Researcher: The target is a DUF4065 domain-containing protein from Halobacteria.

Its sequence is: MHKRLIPLTLAFVGDENPIDGRTRLQKMVFVVQQELVNSGHLNENQLYEFFAYDYGPFSKELAEDIDQMIEARLLDEEEVEYDDDGNIKYLYNLEPDGRELVEQELTAKDVEKVVEKATQIKERFNGDLSLPEVIDEVYAEYPEYAENSVY

The starting minibinder is: MMTAEEVAAKVDTDEDARDLIRQGRPEEALARVLSRMVEHIRDAEANGTEPDANELFDYYIQALLIGRHLLGMTLAEVRAAIARAA

Backbone model:
Amino acid sequence: MHKRLIPLTLAFVGDENPIDGRTRLQKMVFVVQQELVNSGHLNENQLYEFFAYDYGPFSKELAEDIDQMIEARLLDEEEVEYDDDGNIKYLYNLEPDGRELVEQELTAKDVEKVVEKATQIKERFNGDLSLPEVIDEVYAEYPEYAENSVY
Amino acid sequence: MMTAEEVAAKVDTDEDARDLIRQGRPEEALARVLSRMVEHIRDAEANGTEPDANELFDYYIQALLIGRHLLGMTLAEVRAAIARAA
């Protein structure tokens, strides 16, 4: 499987549950990768490399791939005003073509663990937890990624 | 919609395909990208290895960018072109 399937599968799972923000997207991909590498299902050297940044683990390559998938019309980035002060967040959904692509790729046997993990992590981090709570849980489980935190 | 120059910038691993895009020849650029994808698969088979899935998806994305933005193709049409090339 290619590594872009991880963010695409996160966008795919859950009914009408867009990925709520760029930071949440980064943290969810990071945790899915860590858990699948730790369980021996995926090889770290074929996945996104994350570094400890101001708000925890971040991958520049993942951010670039998200932009590229938006450009290819697989993924949608919706700009949403979430308060009256003009503050903006981004919602990520699959475009119809992206959903079709993911559905076809998920018929392969080597991706069942990716789907299971993406579902668990999205329910955990893209639901009732606030972004600070997501960051706190990532730091508790991966304290080495808190070393440069300004949070 | 991306411009031809914006698409060419994203086809960064194949100078000949970039040149075709910039010359207003996107059909030929698509054919070349697909030919390179097939070569990558065949080279792996000749060496007894599996092709790198990340590199295969790079070619797939480049084909989508050319097809969707410069040729008005749907995902299904790009996938059919890939199947015919293989």

Modeller: All the structures and outcomes here are computed predictions, with no binding measured.

Researcher: What does L65N do, in the binder's helix 4?

Modeller: It ranks worse than the start, which remains the working design. Leu65 rests against the target's Glu71 and Ala72, whereas asparagine hardly reaches either. A polar amide is probably a poor replacement for leucine over the alanine's methyl group and the glutamate's carbon chain.

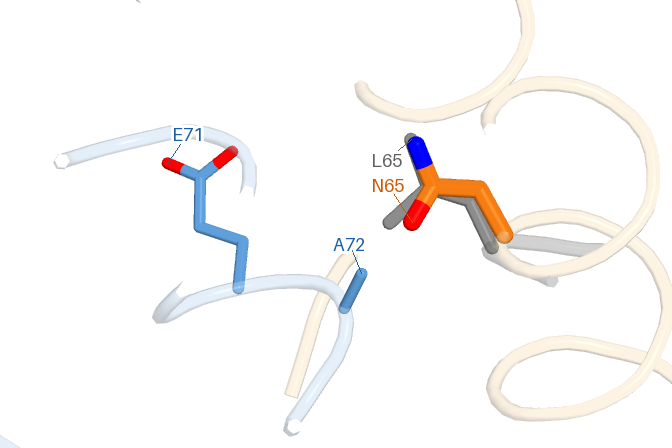
L65N beside target Glu71 and Ala72, with the old side chain gray, the new one orange and target residues blue. Only one of the repeated predictions is pictured each time, with dashes for its possible hydrogen bonds; only those that persist from model to model count as bonds in the text.

Researcher: And A4P, in helix 1?

Modeller: Predicted affinity is essentially unchanged, so the binder keeps Ala4. Neither alanine nor proline makes a lasting contact with the target here. A backbone hydrogen bond appears between binder Asn54 and target Arg4, with no evident benefit.

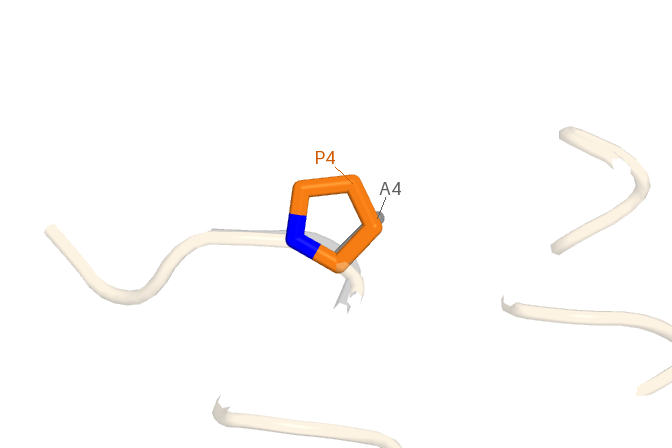
A4P, with no target residue near enough to draw.

Researcher: What about K10Q in helix 1 together with R79Y in helix 5?

Modeller: That design ranks about level and is not adopted. Binder Lys10's salt bridge to target Glu71 becomes a hydrogen bond. Binder Arg79 pairs with target Glu100 and hydrogen-bonds to Gln104, while tyrosine simply leans on Gln104. The binder's Tyr60 and Ile61 also lose their packing, but its Met2 shifts from target Glu71 to Arg73, which gains a salt bridge from binder Glu6. These gains may offset the losses.

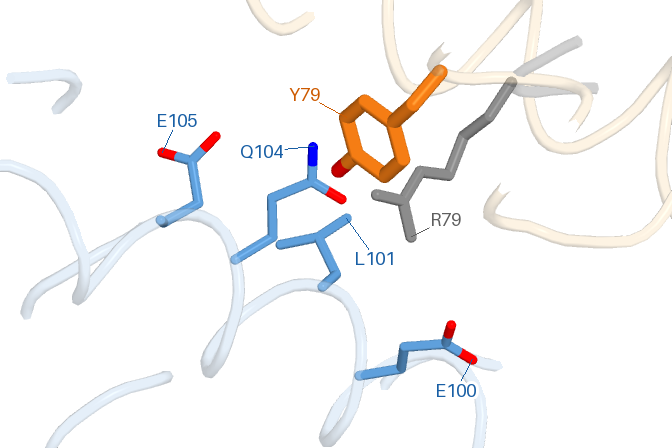
R79Y with target Glu100, Leu101, Gln104 and Glu105.

Researcher: How does F57E in helix 4 fare alongside L75K in helix 5?

Modeller: It ranks far worse and is dropped. Binder Phe57 ordinarily lies against target His2, Arg4 and Leu101, and binder Leu75 against target Asp97. The variant has no reliable placement, so its contacts cannot be read. Putting charges at two nonpolar contacts may be costly, but neither substitution can be singled out.

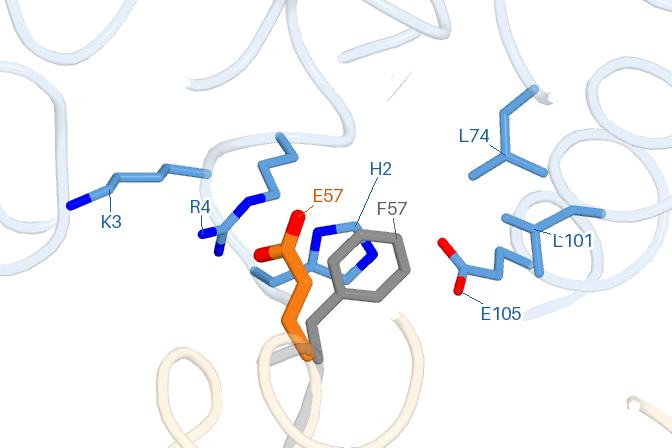
F57E laid onto the earlier design's pose, near target His2, Arg4 and Leu101.

Researcher: What happens with F57M alone?

Modeller: The modelled interaction is about as strong as before, and Phe57 stays. Methionine retains the contacts with target His2 and Arg4 but not Leu101, and binder Ile61 leaves target Gln68. A flexible nonpolar chain seems able to do much of the ring's job.

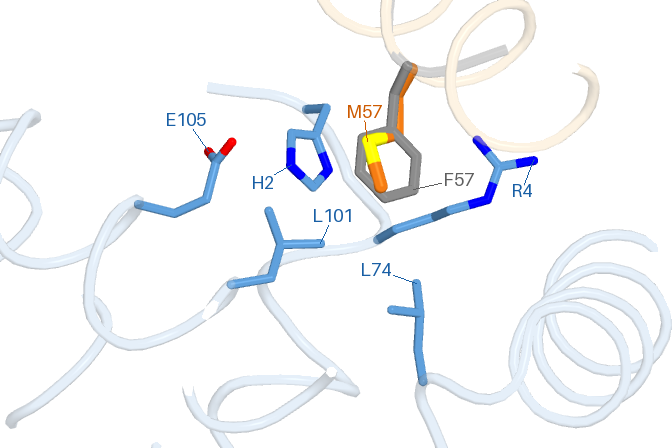
F57M among target His2, Arg4, Leu74 and Leu101.

Researcher: Further along helix 4, what about L64F?

Modeller: Predicted affinity decreases sharply, so leucine is retained. Leu64 fits against the target's Ala72 and Leu74, while phenylalanine meets Leu74 and Leu101 and gives up Ala72. Both side chains are hydrophobic, which suggests that this patch is sensitive to size and shape.

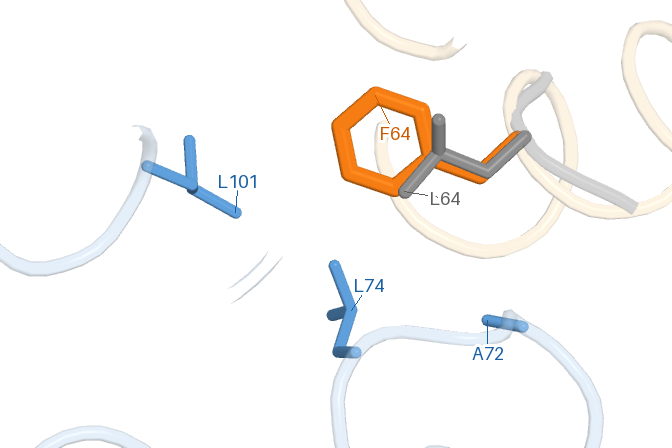
L64F with target Ala72, Leu74 and Leu101.

Researcher: And D58N with I61T, both in that helix?

Modeller: The pair is far inferior by the score and is set aside. In the working design, Asp58 forms a salt bridge with target Arg4, and Ile61 touches target Gln68. The variant cannot be positioned with confidence. Losing the negative charge, shrinking the nonpolar side chain, or both could be responsible.

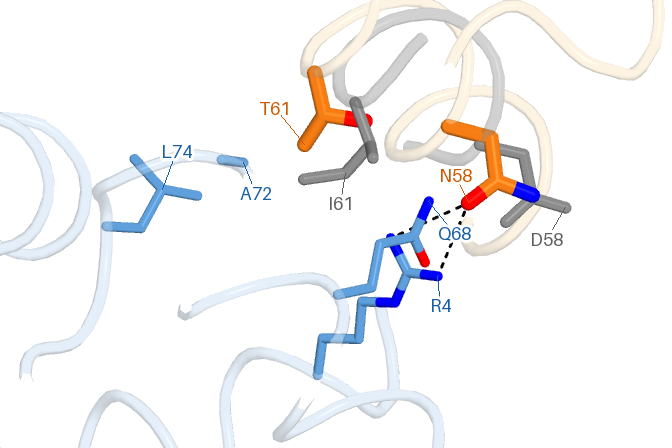
I61T and D58N with target Arg4, Gln68, Ala72 and Leu74.

Researcher: What comes of M1N, in the loop at the binder's N-terminus, with L75M?

Modeller: Predicted affinity increases, and this becomes the working design. Binder Met1 has no stable contact, but asparagine hydrogen-bonds to target Arg73. Binder Met75, longer and more flexible than leucine, keeps the contact with target Asp97 and also reaches Glu100. Either substitution could account for the gain, which comes even though binder Ile61 loses touch with target Gln68.

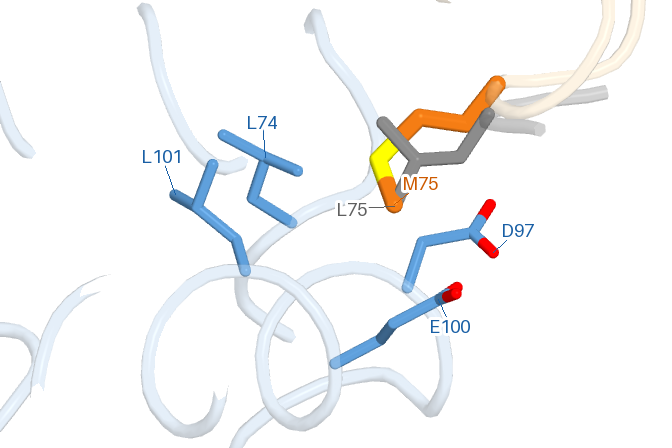
L75M with target Leu74, Asp97, Glu100 and Leu101.

Researcher: From there, what do D58V and Y60E do in helix 4?

Modeller: They are predicted to weaken binding greatly, and neither is kept. Valine only grazes target Arg4, where Asp58 has a salt bridge. Tyr60's packing against target Leu101 gives way to a glutamate near target Glu105, which probably repels it. Binder Asn54 also loses a hydrogen bond to target Gln46. Both substitutions look like poorer matches for the local charges, though their shares are unknown.

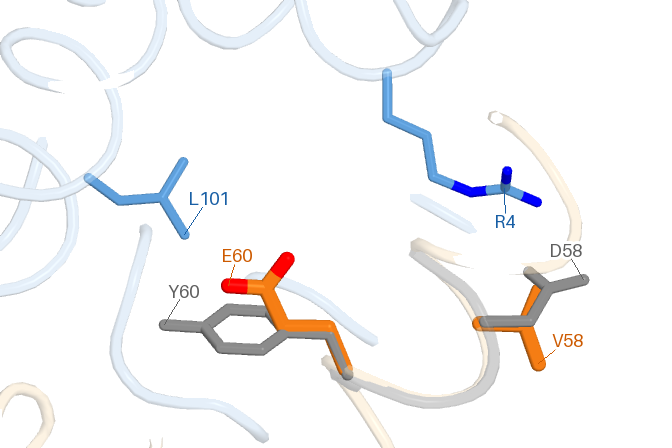
Y60E and D58V with target Arg4 and Leu101.

Researcher: How about N54D and H69R, toward opposite ends of helix 4?

Modeller: The modelled interaction gets weaker, so the working design stands. Aspartate still touches target His2 and bonds to the Lys3 backbone, and it adds a backbone hydrogen bond with Arg4. However, it loses asparagine's packing against target Lys3 and its hydrogen bonds to Gln46, perhaps because a carboxylate cannot donate them as an amide can. Binder Arg69 preserves histidine's bond to the target's Glu71 backbone but lies against Arg73, bringing positive charges together. Either change may contribute.

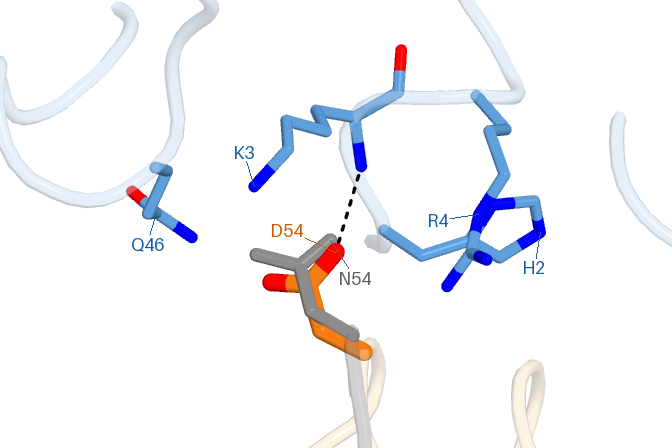
N54D with target His2, Lys3, Arg4 and Gln46.

Researcher: What is the result of F57W with H69E?

Modeller: It ranks much worse and is discarded. Tryptophan keeps target Arg4 and Leu101, reaches Met69 and Leu74 and hydrogen-bonds to Gln68, but leaves His2. Binder Glu69 trades the bond to target Glu71's backbone for a salt bridge with Arg73. Despite further new contacts, binder Ala53 loses target Met1, and binder Asn54 loses target His2 and the Lys3 backbone bond. Disturbing the fit at the target's N-terminus may outweigh everything gained.

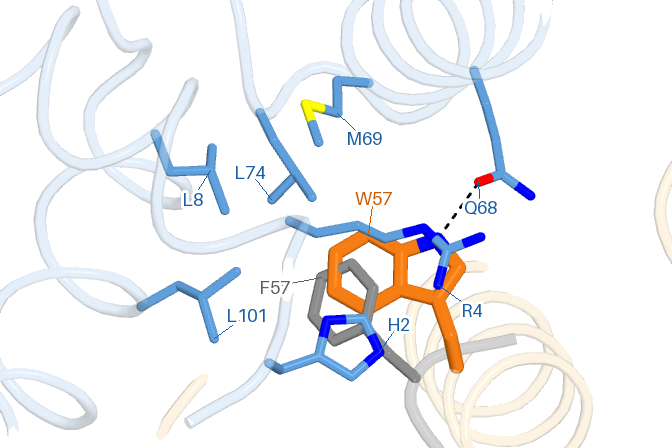
F57W among target His2, Arg4, Gln68, Met69, Leu74 and Leu101.

Researcher: And F57L combined with L65T?

Modeller: Predicted affinity falls steeply, and both are left behind. No trustworthy arrangement of the complex emerges. Each substitution shrinks a packing side chain, one facing target His2, Arg4 and Leu101, the other Glu71 and Ala72. A cost from polar threonine would agree with L65N, but this design does not isolate it.

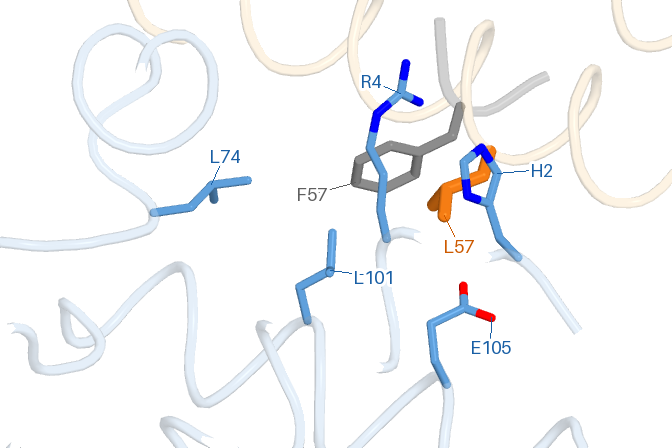
F57L with target His2, Arg4, Leu74 and Leu101.

Researcher: What does F57D do by itself?

Modeller: It is inferior by the score, so phenylalanine remains. Aspartate touches and hydrogen-bonds to target His2 and forms a salt bridge with Arg4, which binder Ile61 now also contacts. Target Leu101 is lost, but methionine loses it too without penalty. The likelier cost is removing nonpolar bulk and partly shielding a charge from water.

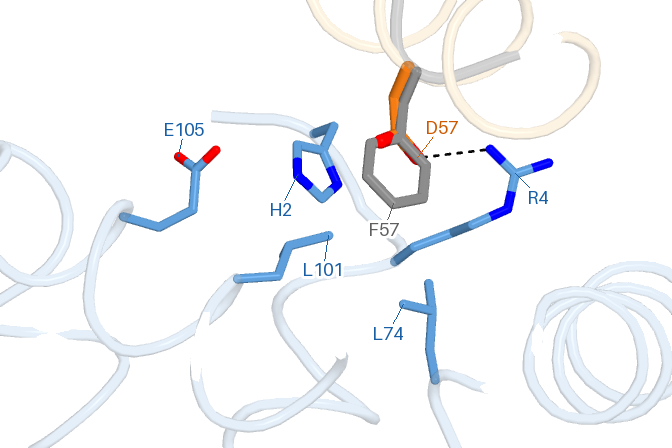
F57D with target His2, Arg4, Leu74 and Leu101.

Researcher: What about F57K with M75R?

Modeller: The modelled interaction becomes much weaker, and the pair is not carried forward. Its binding geometry is uncertain. Lysine would put a positive charge where phenylalanine meets target Arg4, which could be unfavorable. Arginine in place of methionine might seem suited to target Asp97 and Glu100, but its own effect cannot be separated.

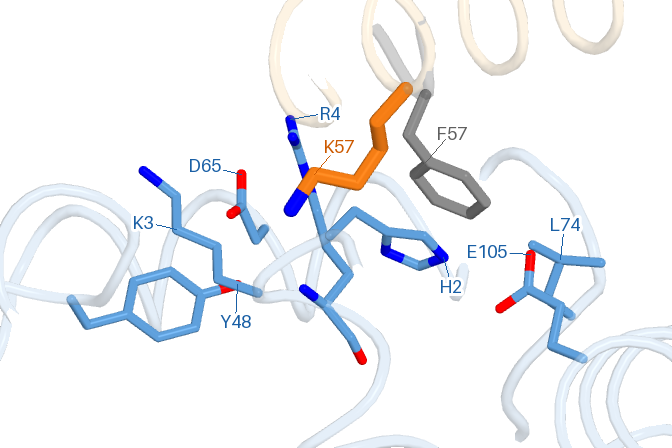
F57K laid onto the earlier design's pose, near target His2, Lys3 and Arg4.

Researcher: How do the helix 4 neighbors A53Y and N54K fare?

Modeller: Together they rank far worse and are rejected. Binder Ala53 normally sits against target Met1 and His2, while binder Asn54 hydrogen-bonds to target Lys3 and Gln46. The variant has no dependable pose to inspect. Tyrosine may crowd this spot, and lysine may be unwelcome beside the target's positive Lys3 and Arg4.

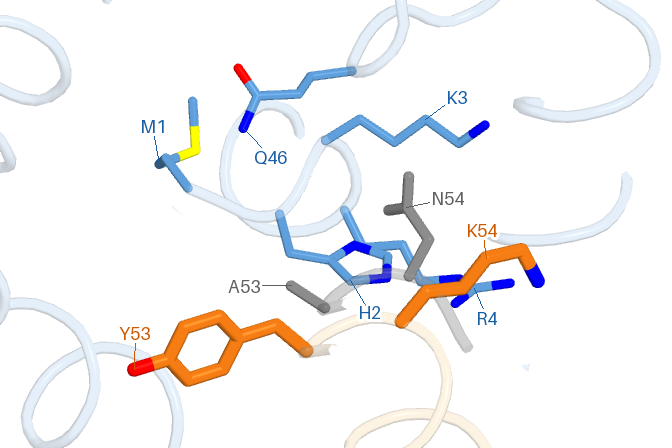
N54K and A53Y with target Met1, His2, Lys3, Arg4 and Gln46.

Researcher: What happens when F57Y is paired with Y60D?

Modeller: Predicted affinity decreases greatly, and the working design is unchanged. The complex is too uncertain to show new contacts. Tyrosine adds a hydroxyl to the ring facing target His2, Arg4 and Leu101, while Y60D removes a ring from Leu101 and may bring a negative charge near target Glu105. The design with Y60E also fares badly, but neither acid is tried alone.

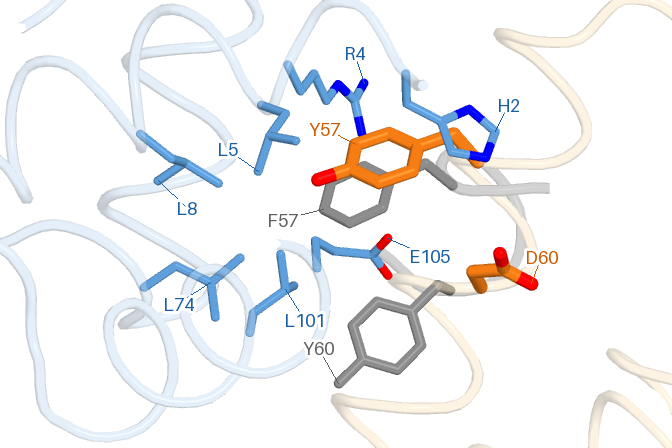
F57Y and Y60D with target His2, Arg4, Leu101 and Glu105.

Researcher: Back in helix 1, what does K10R do?

Modeller: It is predicted to strengthen binding and joins the working design. Arginine keeps lysine's salt bridge to target Glu71 and adds packing against Gln68. Binder Arg68 also gains a hydrogen bond to the backbone of target Ala72. The longer side chain and broad guanidinium group plausibly cover more surface while preserving the charge pair.

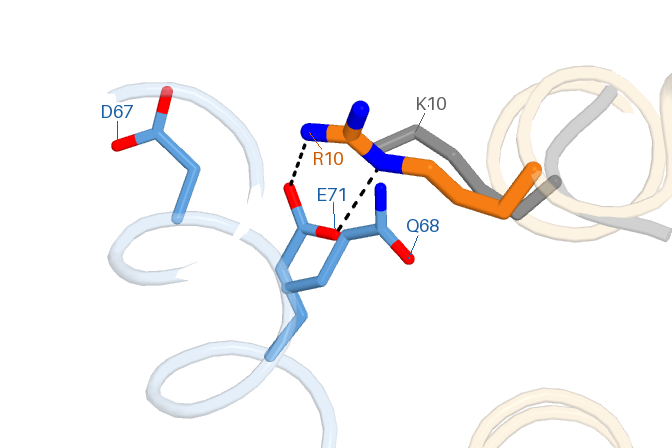
K10R with target Asp67, Gln68 and Glu71.

Researcher: And A86Q, in the loop at the binder's C-terminus?

Modeller: The ranking hardly moves, and alanine stays. Neither residue has a persistent contact with the target, so the added amide apparently has nothing to engage.

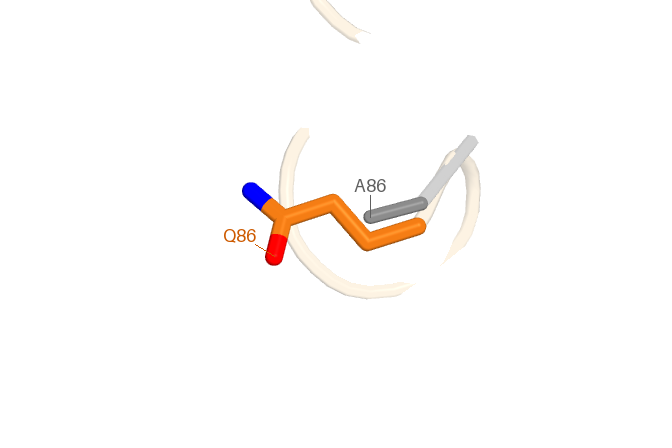
A86Q, with no target residue close enough to show.

Researcher: What about A53P?

Modeller: It is roughly equal by the score, and alanine is kept. Proline rests against target Met1 and His2 just as alanine does, so another compact side chain seems to fit here.

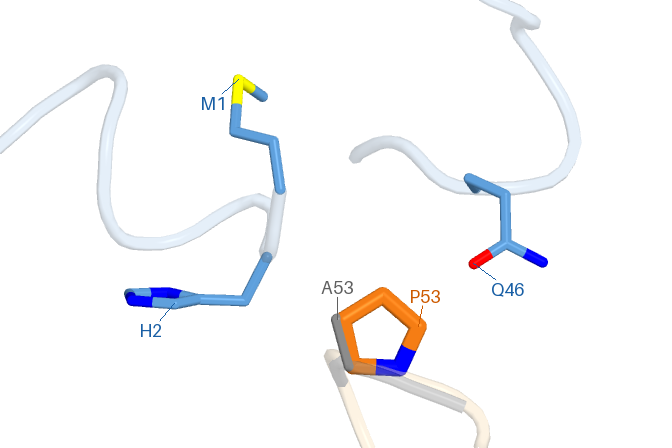
A53P with target Met1, His2 and Gln46.

Researcher: Which design comes out best overall?

Modeller: The one carrying M1N, K10R and L75M, which ranks better than the start and has a confidently predicted interface.

Its sequence is: NMTAEEVAARVDTDEDARDLIRQGRPEEALARVLSRMVEHIRDAEANGTEPDANELFDYYIQALLIGRHLLGMTMAEVRAAIARAA

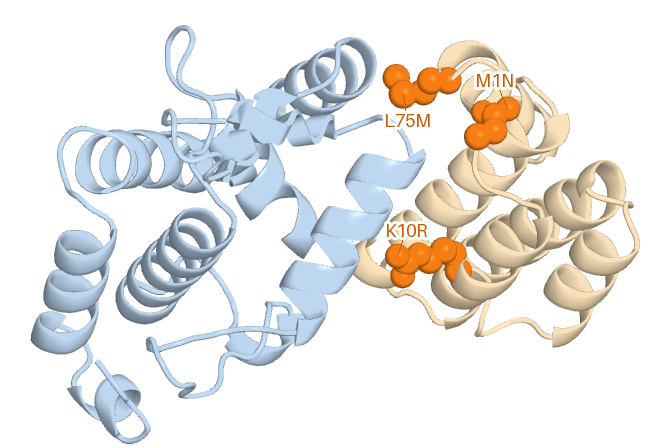
The whole final complex, with the target pale blue, the binder pale orange and the side chains that differ from the start as orange spheres.

Researcher: So what does this target want from a binder?

Modeller: The predictions favor an interface carried mainly by binder helix 4. Facing the target's N-terminus, they favor a compact residue at binder position 53, asparagine's amide at 54, phenylalanine or methionine at 57, and aspartate at 58 to pair with target Arg4. Further along, binder Tyr60 covers target Leu101, and leucines at 64 and 65 fit the patch around target Ala72.

Around that core, the favored design has arginines at 10, 68 and 79 opposite target Glu71, Asp97 and Glu100, respectively. Binder Asn1 and Met75 are favored as a pair, and His69 bonds to the target's backbone.

The clearest things to avoid are aspartate at 57, a bulky ring at 64 and a polar amide at 65. Paired substitutions also argue, less directly, against other charges at 57, a charge at 54, an acid at 60 and losing the acid at 58.